Designing a nanobody against a MoaD family protein

The starting design is a nanobody that sits across a strand surface and neighbouring loops of its target, a MoaD family protein from Syntrophomonadaceae.

Target sequence: MKVLFFATLRKVTGCTETEVHGPADLEGVLRELGARYGSAFKEKVFPDGQLSRDVMVMINGHAVEHLGGSKAVVNEDDTIAIFPRLAGG

Starting nanobody: QVQLVETGGGLVQAGGSLRLSCVASGGTFSIDIAGWFRQAPGKERDFVAGIIFIFDYTYYQDSVKGRFTISRDNAKNTVYLQMNSLKPEDTAVYYCKAEVTYPPNELDSEYVWGRGTLVTVSS

Folding the sequences together gives this model.
């Protein structure tokens, strides 16, 4: 599956996109990305093994909040997009 | 470099409507995410509504859901907030915020704030 990074997350990963193969759910994808990009990624996206409330994840243009959150099913041909939420000051 | 300017604020009676505009200008850029925040006197600046440009996906604070609508016009580099069924507790300075990217380096991005526009809702 393809993973797209948007906004300031591009600075955290150093890229606009990457690929992940094998995992069957979003949690597995996020664990692979955490291993790949390190603590800066984990702290922003997947702190303590849980999907951060400070990001939005979309699978094929659908928000994962409507697909089971971190347990959302993923397929090898899916596109996953990760955005930081806008936060107030 | 990029500046955000909000317009459309003013005085309106409870139950009324206003449409805020946020125009981005200043060189060559793209917008990935934009939103509206508000700050009532003596309060912290609170999130109101956000939009993800590529998917046209919108999300809202619970207190405004169903009353406020965020939208955009890419051709005009403009983000809108349609505010309906206004209540006195909606009185605040409304700020636009956007995450902008400066080509050709897709990693060259920043958050930019507007100067704010005052909305006063009288009872």
């Amino acid at each position: 599956m393809k993973v797209l990074f948007f906004a300031t997350l591009r600075k955290v990963t150093g890229c606009t996109e990457t690929e992940v193969h094998g995992p069957a759910d979003l949690e597995g994808v996020l664990r692979e990305l955490g291993a790949r990009y390190g603590s800066a990624f984990k702290e922003k996206v997947f702190p303590d093994g849980q999907l951060s409330r400070d990001v939005m994840v979309m699978i094929n243009g659908h928000a994962v909040e409507h697909l089971g959150g971190s347990k959302a099913v993923v397929n090898e041909d899916d596109t996953i997009a990760i955005f930081p939420r806008l936060a107030g000051g | 470099q990029v500046q955000l300017v909000e317009t459309g604020g003013g005085l309106v009676q409870a139950g009324g409507s206003l449409r805020l505009s946020c125009v981005a200008s200043g060189g060559t850029f793209s917008i990935d995410i934009a939103g509206w925040f508000r700050q009532a006197p003596g309060k912290e600046r609170d999130f109101v509504a956000g939009i993800i440009f590529i998917f046209d996906y919108t999300y809202y604070q619970d207190s405004v859901k169903g009353r406020f609508t965020i939208s955009r016009d890419n051709a005009k580099n403009t983000v809108y907030l349609q505010m309906n069924s206004l209540k006195p507790e909606d009185t605040a300075v409304y700020y636009c915020k956007a995450e902008v990217t400066y080509p050709p380096n897709e990693l060259d991005s920043e958050y930019v704030w507007g100067r704010g526009t005052l909305v006063t809702v009288s009872s």

CDR2 covers a hydrophobic patch around target Met56, Met58 and Phe83, framework Phe37 lies against the target's C-terminal tail, and CDR3 reaches target Arg10 and Lys11. Numbering is sequential along each chain, with no antibody scheme, and all mutations are in the nanobody. Every structure and outcome here is a computational prediction, assessed at the interface rather than measured.

What does Ile52Val/Glu99Arg do, given that Ile52 touches target Met56 and Phe83, and Glu99 touches target Ala7? Predicted binding is about the same, so the start remains the running best. Val52 keeps only target Phe83, while Arg99 adds a hydrogen bond to the backbone of target Pro84. Gains and losses may cancel.

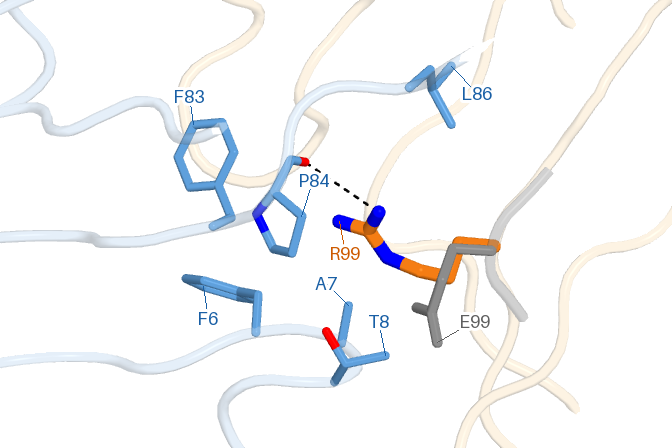
Glu99Arg near target Ala7 and Pro84, with the old side chain gray, the new one orange and target residues blue. Only one of the repeated predictions is pictured each time, with dashes for its possible hydrogen bonds; only those that persist from model to model count as bonds in the text.

Phe55 lies against target Met58, Gly61, Ala81 and Phe83, so how does Ile52Val/Phe55Ala fare? It is a poorer predicted binder. Ala55 reaches only target Met58. Since the previous mutant tolerates Val52, the missing ring is the likelier cause.

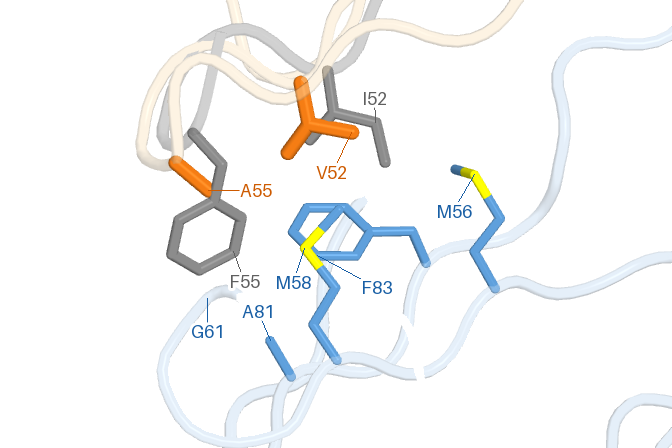
Ile52Val/Phe55Ala with target Met56, Met58 and Phe83.

What about Glu106Leu, where the glutamate touches target Thr16 and its backbone hydrogen-bonds to target Arg10? The mutant is a comparable predicted binder and is not kept. Leu106 holds the contact but loses the bond, and the negative charge seems dispensable.

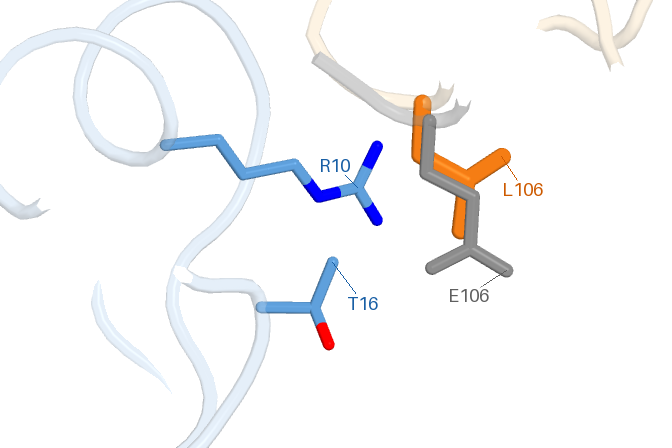
Glu106Leu beside target Arg10 and Thr16.

Ile33 in CDR1 rests on target Phe83 and Leu86. What follows from Ile33Val? A poorer predicted binder results. Valine reaches the same partners, so the contacts alone do not explain it, though a shorter side chain may fit less snugly.

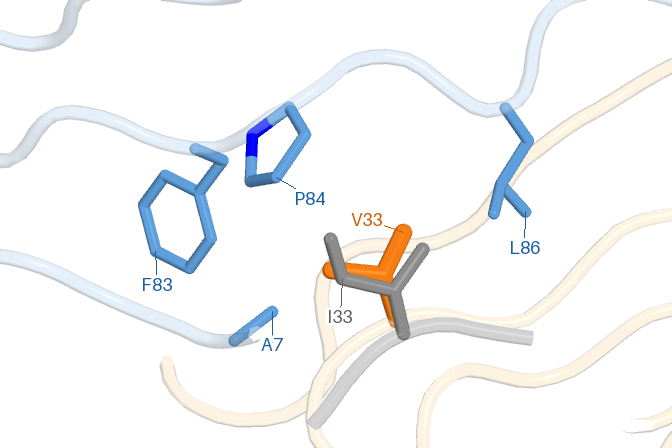
Ile33Val with target Phe83 and Leu86.

How does Thr101Leu/Leu107Trp compare, when Thr101 only grazes target Arg10 and Leu107 nestles against target Arg10, Gly14 and Cys15? This mutant is a poorer predicted binder. Leu101 stays peripheral, and Trp107 retains only target Arg10. The indole may be too bulky for the site, though neither mutation is tested alone.

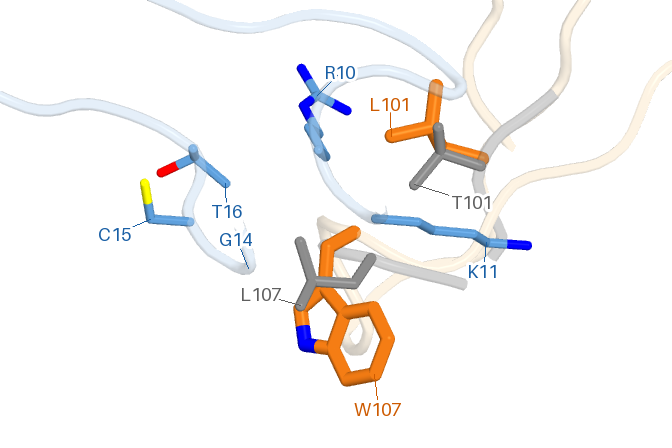
Thr101Leu/Leu107Trp near target Arg10, Gly14 and Cys15.

Ile54Ser/Leu107Thr changes that same leucine and an isoleucine touching target Phe6 and Phe83. What do these small polar residues bring? They give a poorer predicted binder. Thr107 keeps the leucine's partners, but Ser54 hardly reaches the aromatic rings, and Asp32 loses its salt bridge to target Arg10. Less hydrophobic burial is a plausible reason.

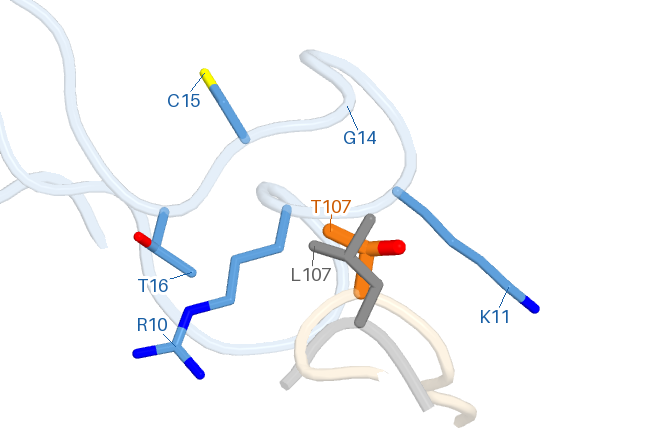
Leu107Thr with target Arg10, Gly14 and Cys15.

What happens with Phe55Tyr/Tyr111Asp, which alters the ring beside target Met58 and a tyrosine touching target Thr8 and Leu86? It is a better predicted binder and becomes the running best. Tyr55 preserves the ring's contacts, while Asp111 only brushes target Thr8. Glu99 now meets target Leu86, and Asp32 trades its salt bridge for a hydrogen bond to the backbone of target Ala7. Either mutation could be responsible.

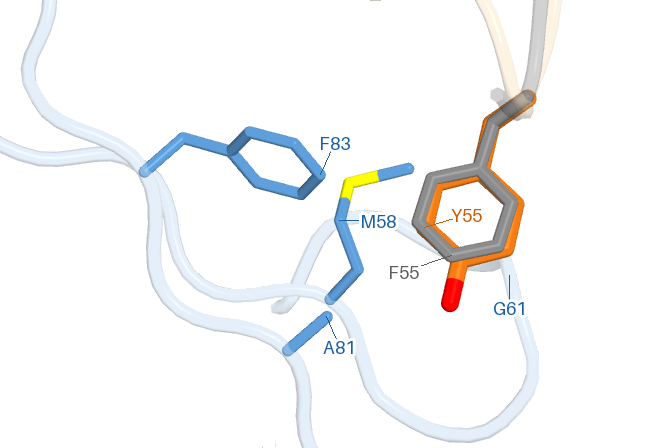
Phe55Tyr with target Met58, Gly61, Ala81 and Phe83.

Tyr57 in CDR2 contacts target Met56, Met58 and Ala63 and hydrogen-bonds to target Glu65. Where does Tyr57Trp lead? To a better predicted binder, which is carried forward. The pose shifts, and Trp57 lies across target Met58, Asn60, Gly61, Thr79 and Ala81. Asp32 and Ile33 both reach target Phe6, and the salt bridge to target Arg10 returns. The broader ring probably favors this new seating.

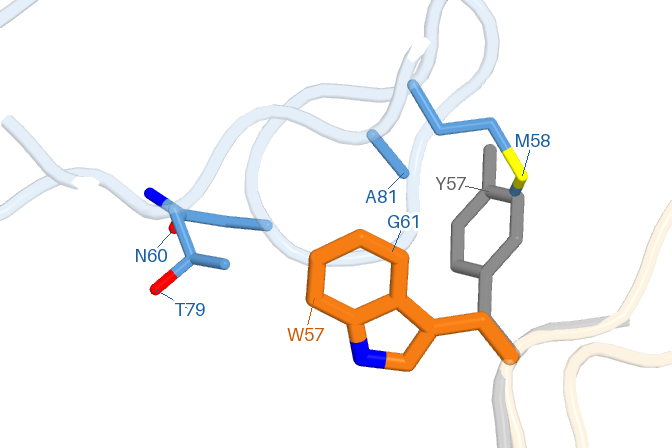
Tyr57Trp with target Met58, Asn60 and Thr79, the old binder laid onto the new pose.

In this pose Glu99 touches target Leu86, and Ser109 skims target Ala7 and Thr8. What is the effect of Glu99Leu/Ser109Asp? The mutant is a far poorer predicted binder. Leu99 moves to target Ala7, and Asp109 forms a salt bridge with target Lys11. These contacts do not explain so large a drop, and a new salt bridge evidently guarantees nothing.

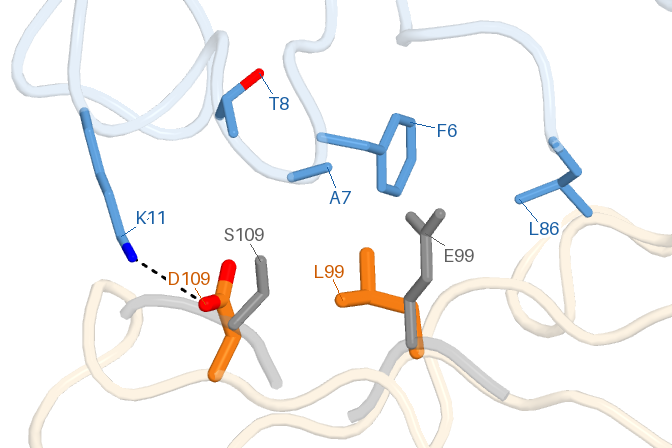
Glu99Leu/Ser109Asp near target Ala7, Lys11 and Leu86.

And Ile33Trp/Glu99Met, changing that glutamate and the isoleucine now set among target Phe6, Phe83 and Leu86? This is a far poorer predicted binder, and it cannot be placed reliably on the target. Tryptophan may overfill the space, but its effect cannot be separated from the methionine's.

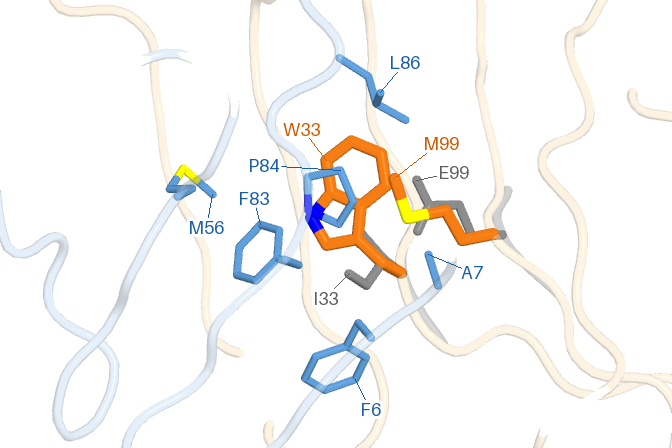
Ile33Trp/Glu99Met with target Phe6, Phe83 and Leu86.

Ile52 now rests against target Phe6 and Phe83, with Trp57 over target Met58. How does Ile52Lys/Trp57Tyr turn out? It makes a far poorer predicted binder, with no dependable docking position. Burying a charge among aromatic rings is likely costly, and losing the indole may contribute.

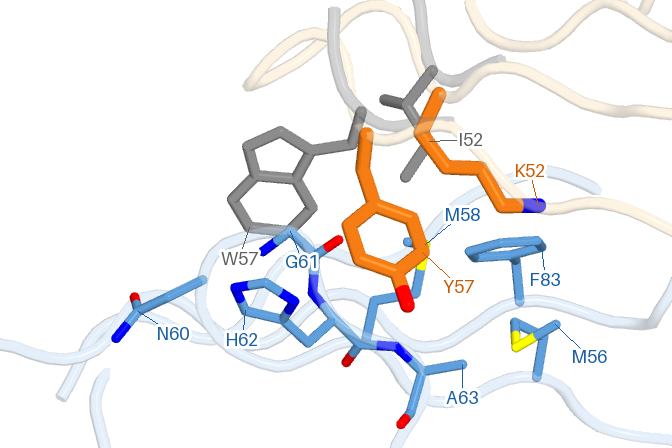
Ile52Lys/Trp57Tyr near target Met58 and Phe83, the mutant laid onto the earlier design's pose.

What of Glu99Ile/Glu106Leu, replacing the glutamate beside target Leu86 and the one whose backbone bonds to target Arg10? The pair yields a better predicted binder, and both mutations join the running best. Ile99 touches target Ala7 as well as Leu86, while Leu106 keeps the backbone bond. Isoleucine plausibly suits those nonpolar neighbours. Glu106Leu alone makes little difference in the starting design, which points toward Ile99, although the pose has since changed.

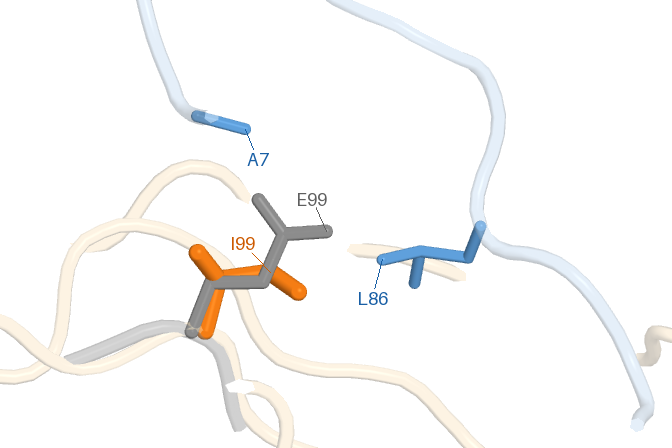
Glu99Ile with target Ala7 and Leu86.

Asp32 touches target Phe6 and pairs with the charge of target Arg10, so what does Asp32Trp do? It leaves predicted binding about level and is not adopted. Trp32 lies against both residues, perhaps making up in surface contact for the lost salt bridge.

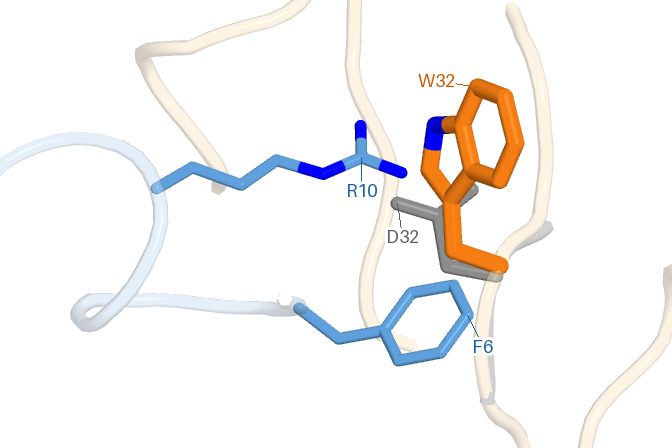
Asp32Trp beside target Phe6 and Arg10.

How about Trp57Tyr/Asp108Arg, which replaces the indole over target Met58 and an aspartate salt-bridged to target Lys11? The result is a poorer predicted binder. Tyr57 returns to its earlier partners, Arg108 finds no lasting contact, and CDR1 loses target Phe6 and the salt bridge to target Arg10. Reversal of the seating may be the cause.

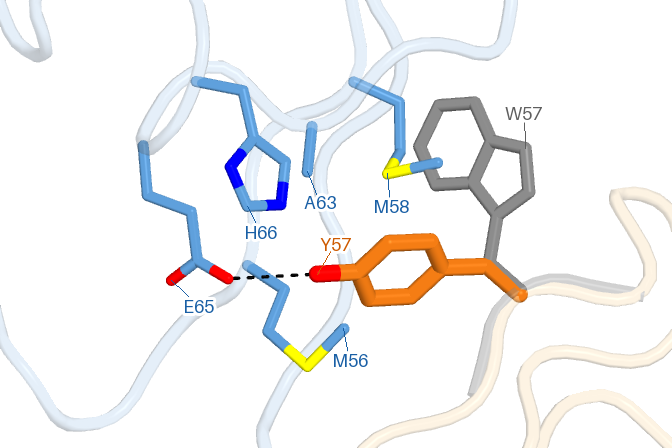
Trp57Tyr with target Met56, Met58, Ala63 and Glu65, the old binder laid onto the new pose.

What does Trp57Tyr do on its own at that site? It produces a far poorer predicted binder. Tyr57 settles on target Met56, Met58 and Ala63, and CDR1 suffers the same losses. This isolates the value of tryptophan and suggests that Asp108Arg is not needed to explain the previous decline.

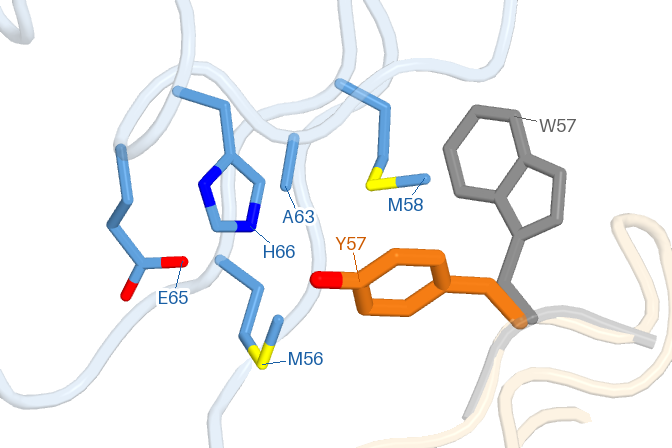
Trp57Tyr near target Met56, Met58 and Ala63, the old binder laid onto the new pose.

With Ile52 against target Phe6 and Phe83, and the Leu106 backbone bonded to target Arg10, what comes of Ile52Val/Leu106Phe? It is a poorer predicted binder. Both positions keep their partners, though framework Arg45 loses target Gly88. The contacts offer no clear explanation, and either mutation could matter.

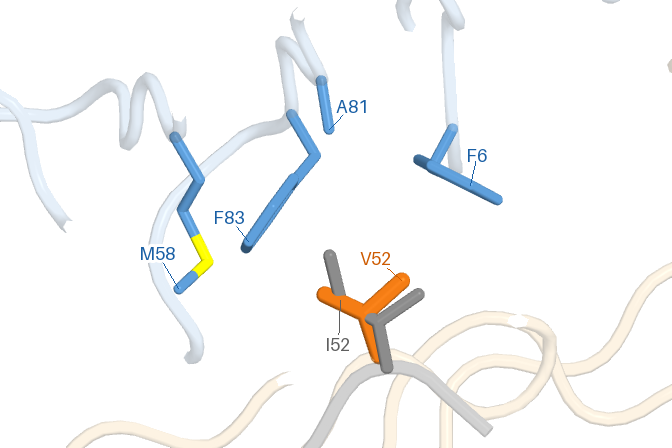
Ile52Val with target Phe6 and Phe83.

Leu106Thr/Leu107Phe changes the neighbouring leucines that meet target Arg10, Gly14 and Cys15. How does it compare? This mutant is a poorer predicted binder. Thr106 keeps the backbone bond, and Phe107 adds target Lys11 and Thr16 to the leucine's partners. The contacts leave the decline unexplained, so touching more residues need not mean fitting better.

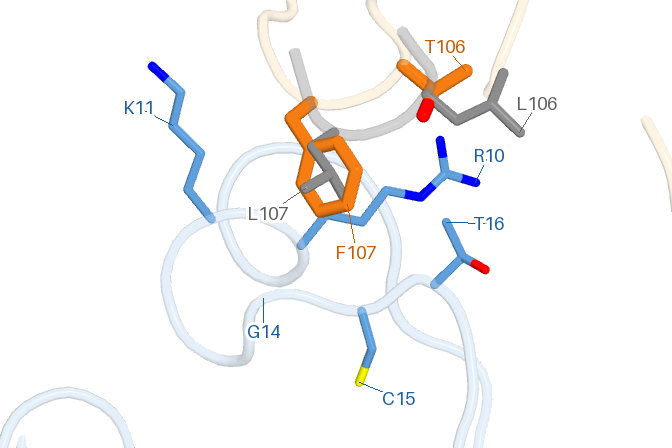
Leu106Thr/Leu107Phe with target Arg10, Lys11, Gly14, Cys15 and Thr16.

The overall best carries Phe55Tyr/Tyr57Trp/Glu99Ile/Glu106Leu/Tyr111Asp and is a far better predicted binder than the start, with a confidently modelled interface.

Final nanobody: QVQLVETGGGLVQAGGSLRLSCVASGGTFSIDIAGWFRQAPGKERDFVAGIIFIYDWTYYQDSVKGRFTISRDNAKNTVYLQMNSLKPEDTAVYYCKAIVTYPPNLLDSEDVWGRGTLVTVSS

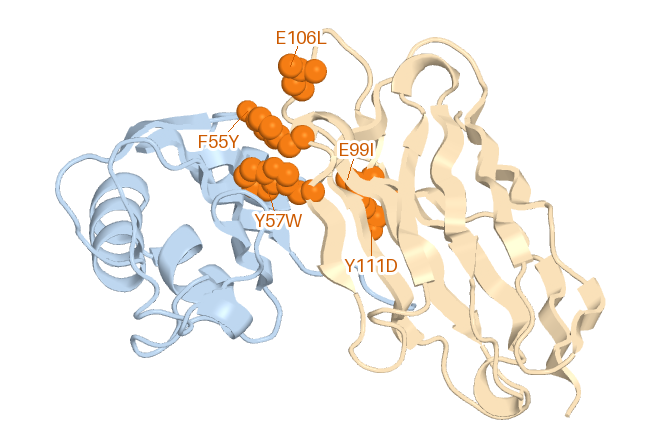
The final complex, with the target pale blue, the binder pale orange and side chains that differ from the start as orange spheres.

The predictions favor a hydrophobic core with polar contacts around it. The clearest preference is for Trp57, spread over target Met58 and its neighbours. Ile33 and Ile52 cover target Phe6 and Phe83, Ile99 meets target Ala7 and Leu86, and Leu107 fits beside target Arg10, Gly14 and Cys15. An aromatic residue appears useful at position 55, where tyrosine ends up against target Leu4. Phe37 and Lys97 hold the target's tail, though neither is varied. Asp32 and Asp108 pair with target Arg10 and Lys11, yet position 32 also accepts tryptophan, and position 106 bonds through its backbone.

The predictions disfavor tyrosine at position 57 and valine at 33. With less certainty, because the mutations come in pairs, they also argue against tryptophan at 33, lysine at 52, small residues at 54 and 55, aromatic rings at 107, and Leu99 combined with Asp109.